Engineer: The target is a cytochrome c domain-containing protein: MLRTTLAVLALSAAGAAYAQDAEVSVAKGERISRIGGCHDCHTAGFNEAGGTIDPATALKGSPVGFQGPWGTTYASNLRMKAREHTEDDFVAYIAALETRPPMPWFNLHYLDETEVRSLHQYIISLGEPGEPTPAYVPPGQPPQSPFIVFAPPTMPGS

The starting minibinder is: LIEIIILAILYQIKRIFFEMRIELYKNSAGDSEEERKKRRKKLDKIHAPNKVVDEMIKIIAALQ

In silico complex, binder last:
């Protein structure tokens, strides 16, 4: 009983210590940014370039709006967002993030702490933040930027 | 054994601090600059005791 209880506690502690030994790195952050789809919207030209990251635009956001029933949203400048938070606070920021479409914020809640810290370090490593992207435009107001319209599904044969 | 228990308690305290930070960030999308400054002040109040816990963990780990 006591030896078995101590063995279980020791194995649990060893498992926790092993998980804490996972390294945070810029390389892991870059991997997360790619598979997580950060560049898809936050790096201008990324999709058109077939997945090539231009260092000059990497995660600086996009001036092209995403319009739907929510209004017009913009992919924010993540270099600026990362600099607004310490690495510790960024973990909490990402864990609590909820925002407007089309940002799939719910997927970010599945990142573990090592992945979020690595993402922060990667974004910081990209260099100068540049300028903010346009502000949110409420429904019914015309944006001053180009924008992509999210329309309801079109029925076949229409 | 005692070191394991103390570390478990310290990590639980760190989890509580993390949950407090999460709560501060809930519903923060679209916050004004004033609201962001208030949140930063509250986050700074958590940062100091969290650093103390980090140092206690380092000391106990060094005794291993």
């Amino acid at each position: 009983m006591l030896r078995t209880t101590l063995a279980v506690l020791a194995l649990s502690a060893a498992g926790a210590a092993y998980a804490q030994d996972a390294e945070v790195s810029v390389a892991k952050g870059e991997r997360i940014s790619r598979i997580g789809g950060c560049h898809d919207c936050h790096t201008a030209g990324f999709n058109e370039a077939g997945g090539t990251i231009d260092p000059a635009t990497a995660l600086k956001g996009s001036p092209v709006g995403f319009q739907g029933p929510w209004g017009t949203t913009y992919a924010s400048n993540l270099r600026m967002k990362a600099r607004e938070h310490t690495e510790d606070d960024f973990v909490a920021y990402i864990a609590a993030l909820e925002t407007r479409p089309p940002m799939p914020w719910f997927n970010l809640h599945y990142l573990d702490e090592t992945e979020v810290r690595s993402l922060h370090q990667y974004i910081i490593s990209l260099g100068e933040p540049g300028e903010p992207t346009p502000a949110y435009v409420p429904p019914g107001q015309p944006p001053q930027s180009p924008f992509i319209v999210f329309a309801p599904p079109t029925m076949p044969g229409s | 054994l005692i070191e394991i228990i103390i570390l478990a308690i310290l990590y639980q305290i760190k989890r509580i601090f993390f949950e407090m930070r999460i709560e501060l960030y809930k519903n923060s999308a679209g916050d004004s600059e004033e609201e962001r400054k208030k949140r930063r002040k509250k986050l700074d109040k958590i940062h100091a005791p969290n650093k103390v816990v980090d140092e206690m963990i380092k000391i106990i780990a060094a005794l291993q």

Analyst: However plausible they look, the structures and binding effects here are all predictions, not measurements.

Engineer: What impact does F18L/A29E have on binding strength?

Analyst: Predicted binding strength increases greatly. In the binder's loop, Ala29 only grazes target Glu98 and Thr99, whereas the longer Glu29 hydrogen-bonds to target Tyr93 and rests against Leu97. In the binder's first helix, Leu18 keeps the contact with target Ala92 but gives up Val91. The new hydrogen bond may anchor the loop, though either substitution could be responsible. This becomes the working design.

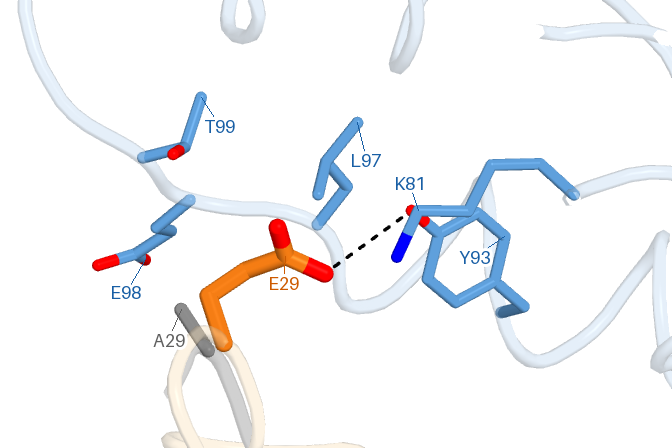
A29E near target Tyr93 and Leu97, with the old side chain gray, the new one orange and target residues blue. These views use one predicted model apiece and draw its polar contacts as dashes; the text follows the consensus of the predictions, so the two can differ.

Engineer: I'm worried I22K/G30D might wreck binding. Should I be?

Analyst: No, predicted binding stays about the same. On the first helix, Lys22 lies against target Ala92 and Ala95, as Ile22 does. In the loop, Asp30 forms a salt bridge with target Arg100, where glycine has no lasting contact. That gain may offset the cost of placing a charge beside alanines, or both effects may be small. Neither substitution is kept from this round.

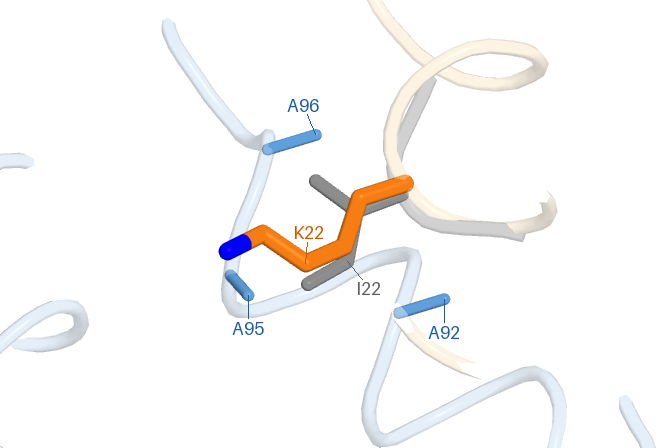
I22K beside target Ala92 and Ala95, with the old binder laid onto the new pose.

Engineer: Evaluate R21P/L43H against the working design.

Analyst: It probably underperforms by a wide margin. Binder Arg21 normally forms a salt bridge with target Asp89, which Leu43 also touches from the binder's second helix. The variant has no reliable predicted placement, so its contacts are unknown. Proline removes the charge and may disrupt the first helix, while histidine adds polarity.

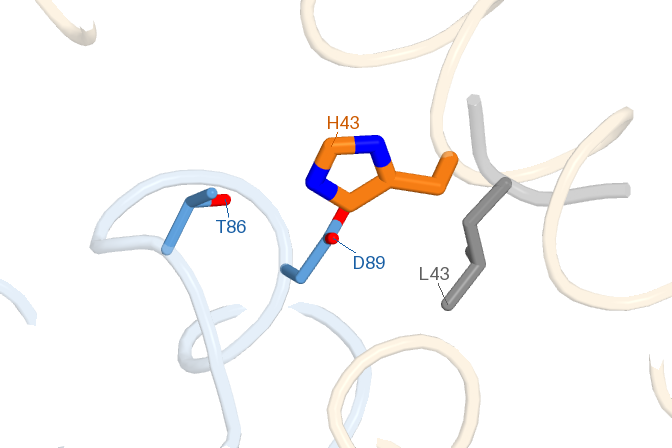
L43H near target Thr86 and Asp89, overlaid on the earlier pose.

Engineer: How would I22M/Y25W change engagement with the target?

Analyst: It weakens predicted engagement sharply. Tyr25, on the binder's first helix, hydrogen-bonds to target His85 and nestles among His85, Asp89, Ala92 and Tyr93. Tryptophan is bulkier and lacks the hydroxyl, while methionine puts a more flexible chain by the target's alanines. A poorer fit is plausible, but the variant cannot be placed with confidence.

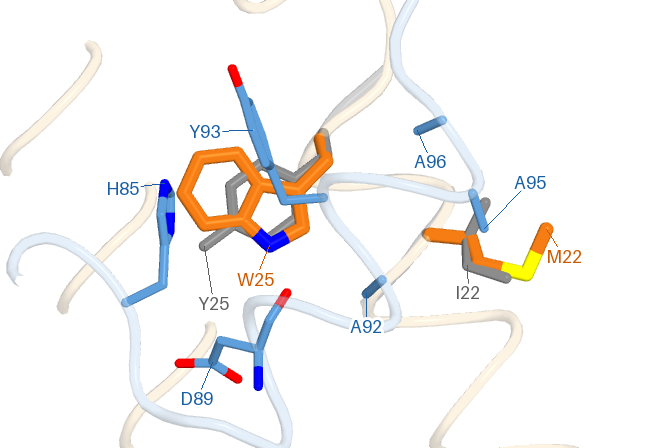
I22M/Y25W near target His85, Ala92 and Tyr93, overlaid on the earlier pose.

Engineer: Identify the impact of R40T/L43D on binding strength.

Analyst: Computed binding strength falls steeply, and no dependable pose emerges. Arg40, on the binder's second helix, normally hydrogen-bonds to the backbone of target Glu84 and pairs with Asp89. Threonine is short and uncharged, and binder Asp43 puts a negative charge where leucine touches that same target aspartate. Lost attraction and added repulsion may both contribute.

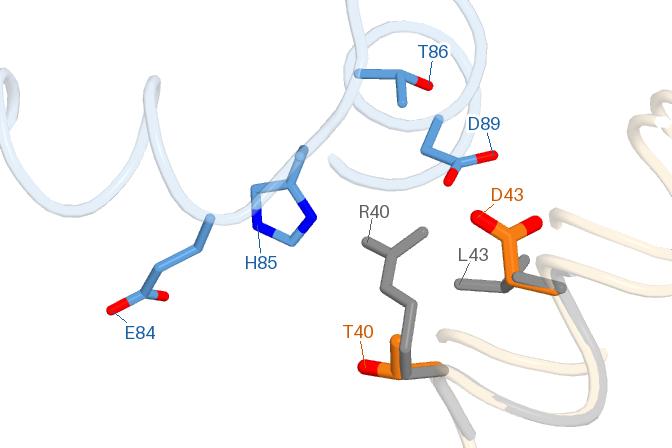
R40T/L43D near target Glu84 and Asp89, overlaid on the earlier pose.

Engineer: Should I worry that Y25W/R40V might spoil binding?

Analyst: Yes, binding is predicted to worsen greatly. Tryptophan removes the binder's Tyr25 hydroxyl near target His85, and valine cannot reproduce Arg40's salt bridge to target Asp89. Both helices may lose their polar attachments, although the pose is too uncertain to show what replaces them.

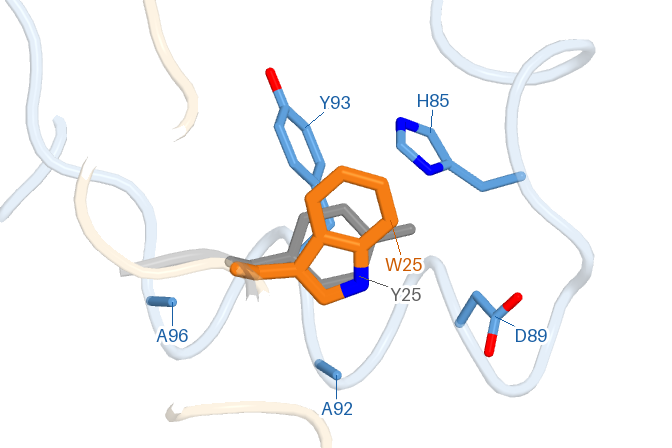
Y25W among target His85, Asp89 and Tyr93, overlaid on the earlier pose.

Engineer: How does Y25R/E29R compare with the working design?

Analyst: It is expected to fall far short. Binder Tyr25 and Glu29 both engage target Tyr93, through packing and a hydrogen bond respectively. The arginines remove the aromatic ring and reverse the loop residue's charge, which could undo both interactions. There is no trustworthy pose to confirm that.

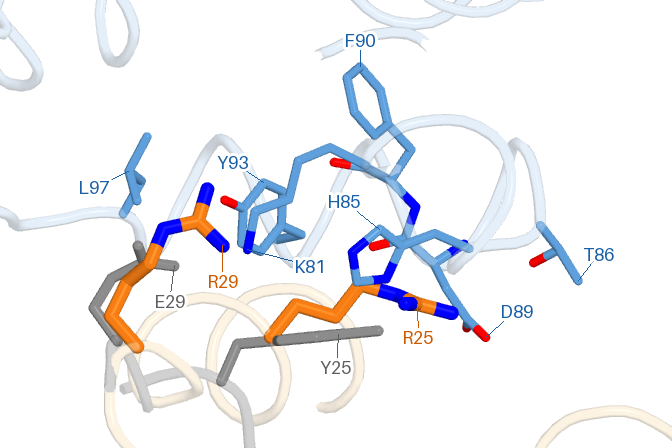
Y25R/E29R near target His85, Tyr93 and Leu97, overlaid on the earlier pose.

Engineer: What would L18F/Y25F do to engagement?

Analyst: It weakens modelled engagement. Binder Phe25 keeps tyrosine's packing partners but loses the hydrogen bond to target His85, while binder Phe18 regains target Val91. This suggests that the hydroxyl adds something beyond the ring, though the change at position 18 may share the blame.

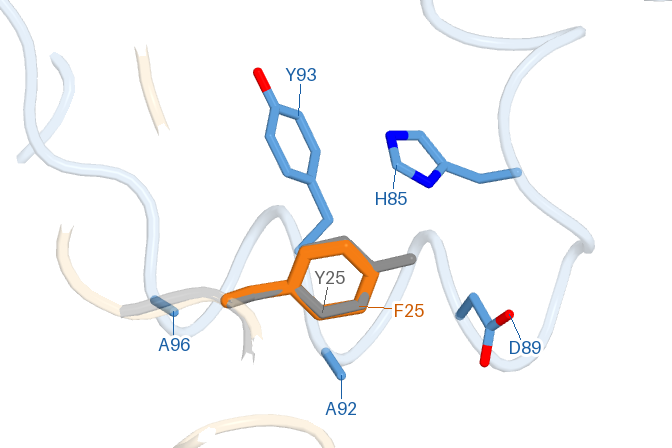
Y25F beside target His85 and Tyr93, with the old binder laid onto the new pose.

Engineer: What is the effect of L18F/A62E on binding strength?

Analyst: Predicted strength decreases. Binder Phe18 again touches target Val91 as well as Ala92, and the pose shifts. Position 62, on the second helix, makes no persistent contact as either alanine or glutamate. Together with the previous round, this hints that leucine suits position 18 better, but neither round isolates it.

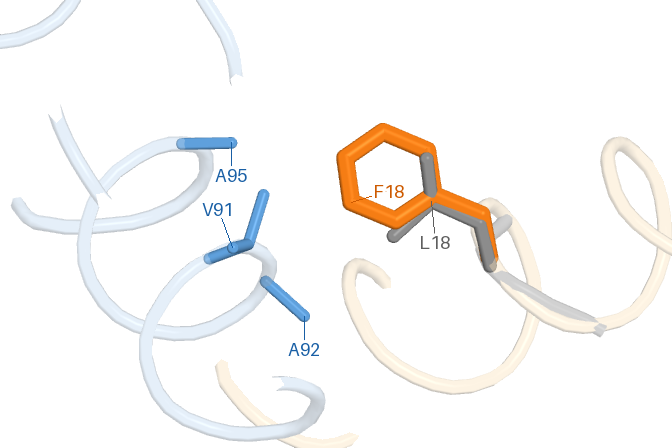
L18F beside target Val91 and Ala92, with the old binder laid onto the new pose.

Engineer: I'm concerned Y25L/K26R could hurt binding. Is that justified?

Analyst: Yes, binding is predicted to worsen. Binder Leu25 still meets target Ala92 and Tyr93 but loses His85 and Asp89, hydrogen bond included. Loop position 26 only brushes target Ala96, whether lysine or arginine. Binder Glu29 gains packing against target Tyr93, apparently too little to make up for the missing tyrosine.

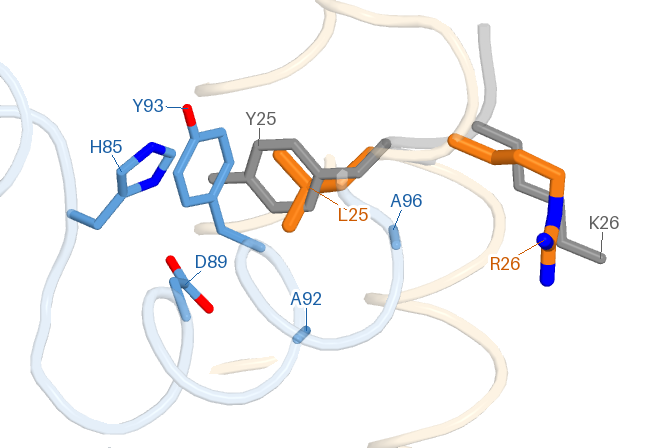
Y25L/K26R near target His85, Tyr93 and Ala96, with the old binder laid onto the new pose.

Engineer: Weigh L18K/L43F against the working design.

Analyst: It probably underperforms. Binder Lys18 loses leucine's contact with target Ala92, while Phe43 spreads beyond target Asp89 to Asp88 and Ala92. The pose shifts: binder Arg21 loses its salt bridge, Ile22 leaves target Ala92, and Tyr25 switches its hydrogen bond from target His85 to Asp89. Binder Glu29 gains a salt bridge with target Lys81 and packing against Tyr93, but the new contacts seem not to repay the losses.

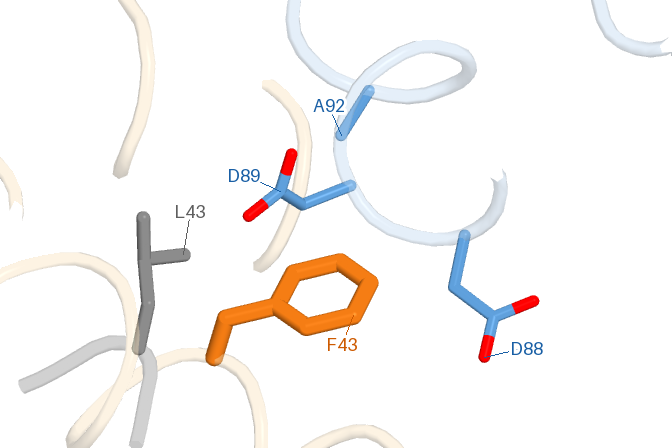
L43F against target Asp88, Asp89 and Ala92.

Engineer: How would R21V/Y25R alter engagement?

Analyst: It greatly weakens computed engagement, leaving the binder's placement unresolved. Valine cannot make Arg21's salt bridge to target Asp89, and binder Arg25 lacks the ring that sits by target His85 and Tyr93. Moving the positive charge one helical turn along apparently does not replace that arrangement.

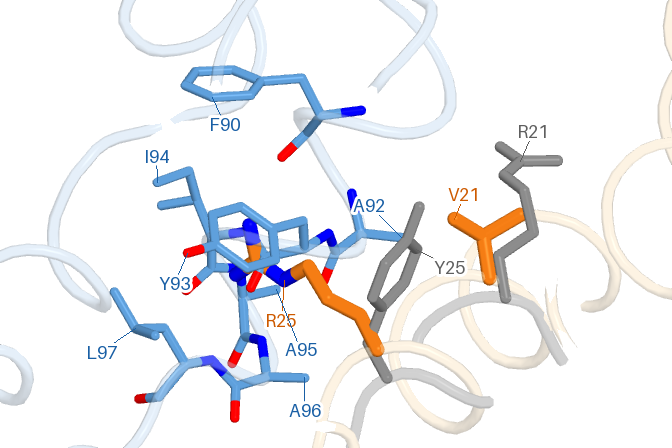
R21V/Y25R near target Ala92, Tyr93 and Ala96, overlaid on the earlier pose.

Engineer: Identify what R21W/Y25L does to binding strength.

Analyst: Predicted strength drops sharply, with no convincing pose. The binder trades the side chains that bond to target Asp89 and His85 for largely hydrophobic ones. Y25L costs less when paired with K26R, so Trp21 probably adds damage through its bulk or the lost charge.

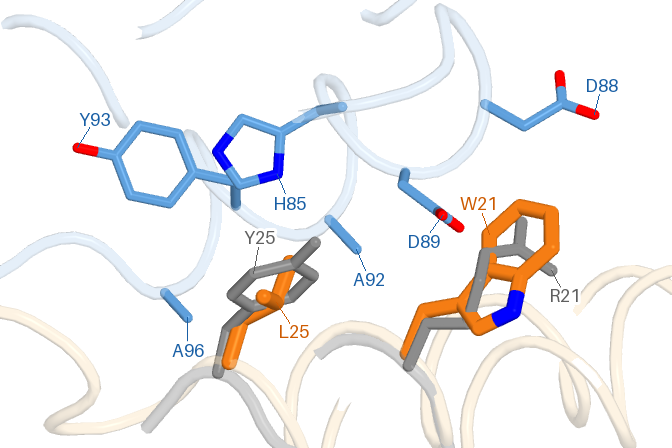
R21W/Y25L near target His85, Asp88 and Asp89, overlaid on the earlier pose.

Engineer: Should I fear for binding with K26A/E29Y?

Analyst: Yes, it is predicted to get much worse. Binder position 26 still only skims target Ala96. Binder Tyr29 abandons glutamate's contacts with target Tyr93 and Leu97, lying instead along Glu98, Thr99 and Arg100 and hydrogen-bonding to that arginine. The original attachment seems more valuable, although losing binder Lys26 may also matter.

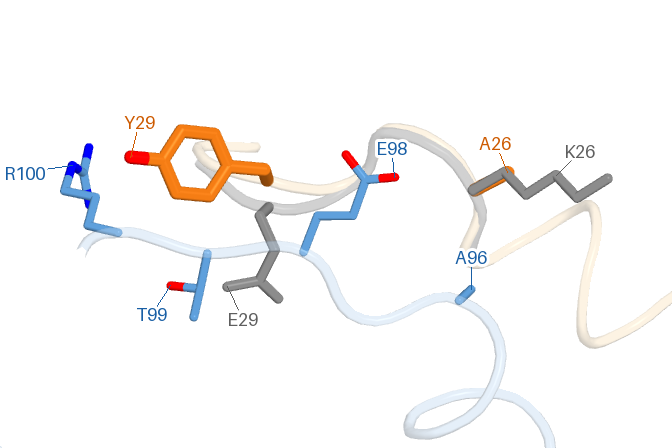
K26A/E29Y near target Ala96, Glu98, Thr99 and Arg100, with the old binder laid onto the new pose.

Engineer: Evaluate R21K/A61L relative to the working design.

Analyst: It probably outperforms the working design, which is still the one from the first round. Binder Lys21 preserves the salt bridge to target Asp89, and its packing moves from that aspartate to Ala92. On the second helix, Leu61 reaches target Tyr18, where alanine has no stable contact. Either nonpolar contact could help while the charge pair survives. Both substitutions are carried forward.

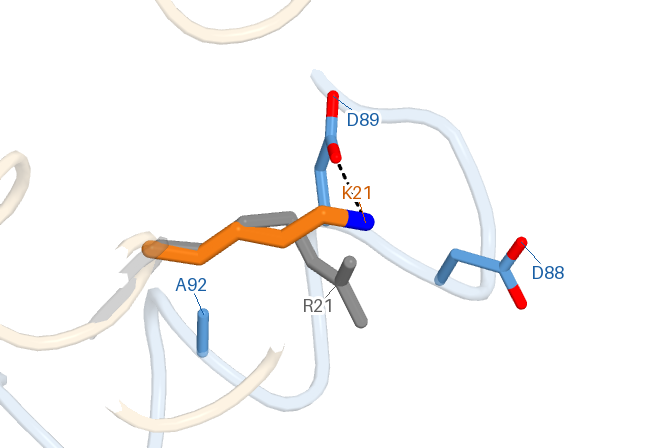
R21K beside target Asp89 and Ala92, with the old binder laid onto the new pose.

Engineer: How would G30D/Q64L change engagement?

Analyst: It strengthens predicted engagement. Binder Asp30 again makes the salt bridge to target Arg100 that glycine cannot, while the binder's terminal position 64 has no consistent contact before or after. The bridge is the likelier explanation, and I22K may mask its benefit in the second round, though an indirect effect of Leu64 remains possible. Both join the working design.

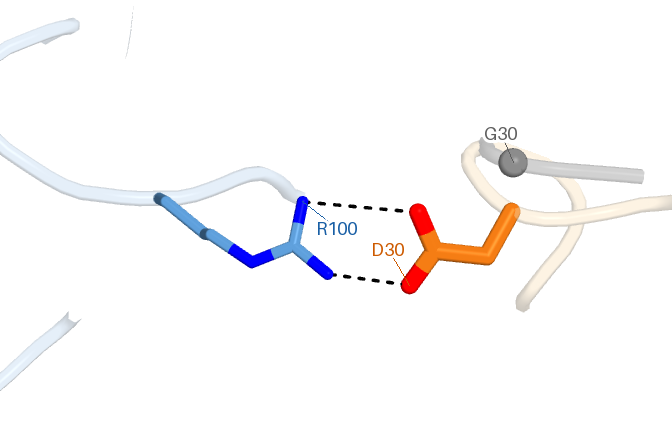
G30D beside target Arg100.

Engineer: What impact does I22Y/D30Q have on binding strength?

Analyst: Modelled strength decreases greatly. Binder Ile22 now covers target Ala92, Ala95 and Ala96, and tyrosine loses Ala92. Binder Gln30 touches and hydrogen-bonds to target Arg100 but gives up the salt bridge. Elsewhere, binder Tyr11 loses target Ala17. An oversized ring and the missing charge may both contribute, and neither substitution is kept.

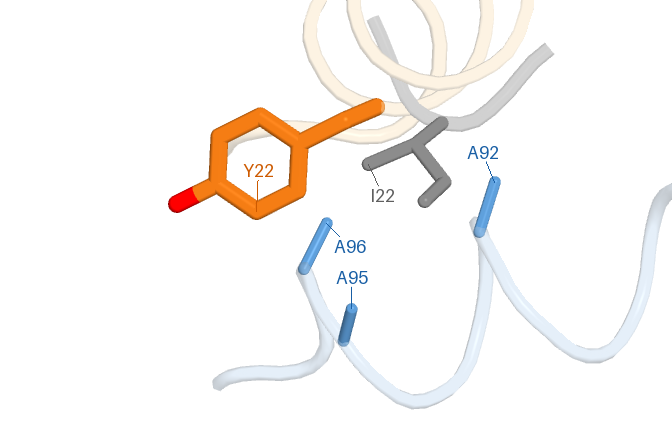
I22Y beside target Ala92, Ala95 and Ala96.

Engineer: Which design comes out best overall?

Analyst: The one carrying F18L/R21K/A29E/G30D/A61L/Q64L, which has a confidently modelled interface and is predicted to bind far better than the start.

Its sequence is: LIEIIILAILYQIKRIFLEMKIELYKNSEDDSEEERKKRRKKLDKIHAPNKVVDEMIKIILALL

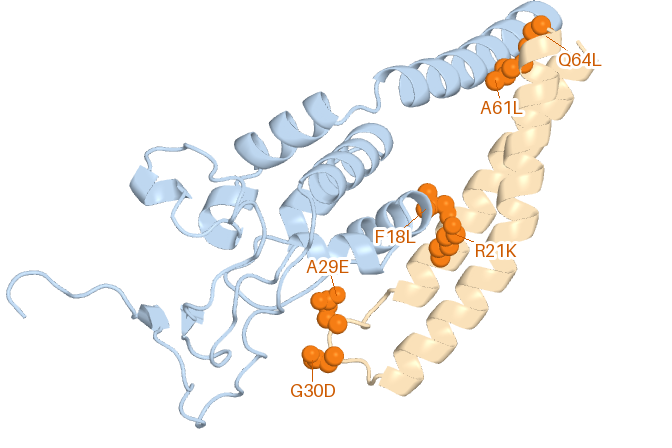
The whole final complex, with the target pale blue, the binder pale orange and side chains that differ from the start as orange spheres.

Engineer: What does this target want from a binder?

Analyst: The predictions favor a first helix with tyrosine at 25, its ring against target Asp89, Ala92 and Tyr93 and its hydroxyl toward His85. Around it, they favor a positive residue at 21 for target Asp89, and medium-sized aliphatic side chains, Leu18 and Ile22, against the target's alanine-rich helix. In the binder's loop they favor acids: Glu29 for target Tyr93 and Leu97, and Asp30 for target Arg100.

On the second helix, they favor keeping Leu43 beside target Asp89. Variants replacing binder Arg40 also fare badly, although it is not among the final design's contacts. Binder Ile4 and Tyr11 add packing against target Ala10 and Ala17, while binder Asp54 sits near the like-charged target Asp88, a possible liability that no round tests.

Because the substitutions come in pairs, each preference is an inference. The predictions argue against replacing Tyr25, removing the charge at 21, adding an acid beside target Asp89, or putting aromatic rings at binder positions 18, 22, 29 or 43, even where a ring touches more of the target.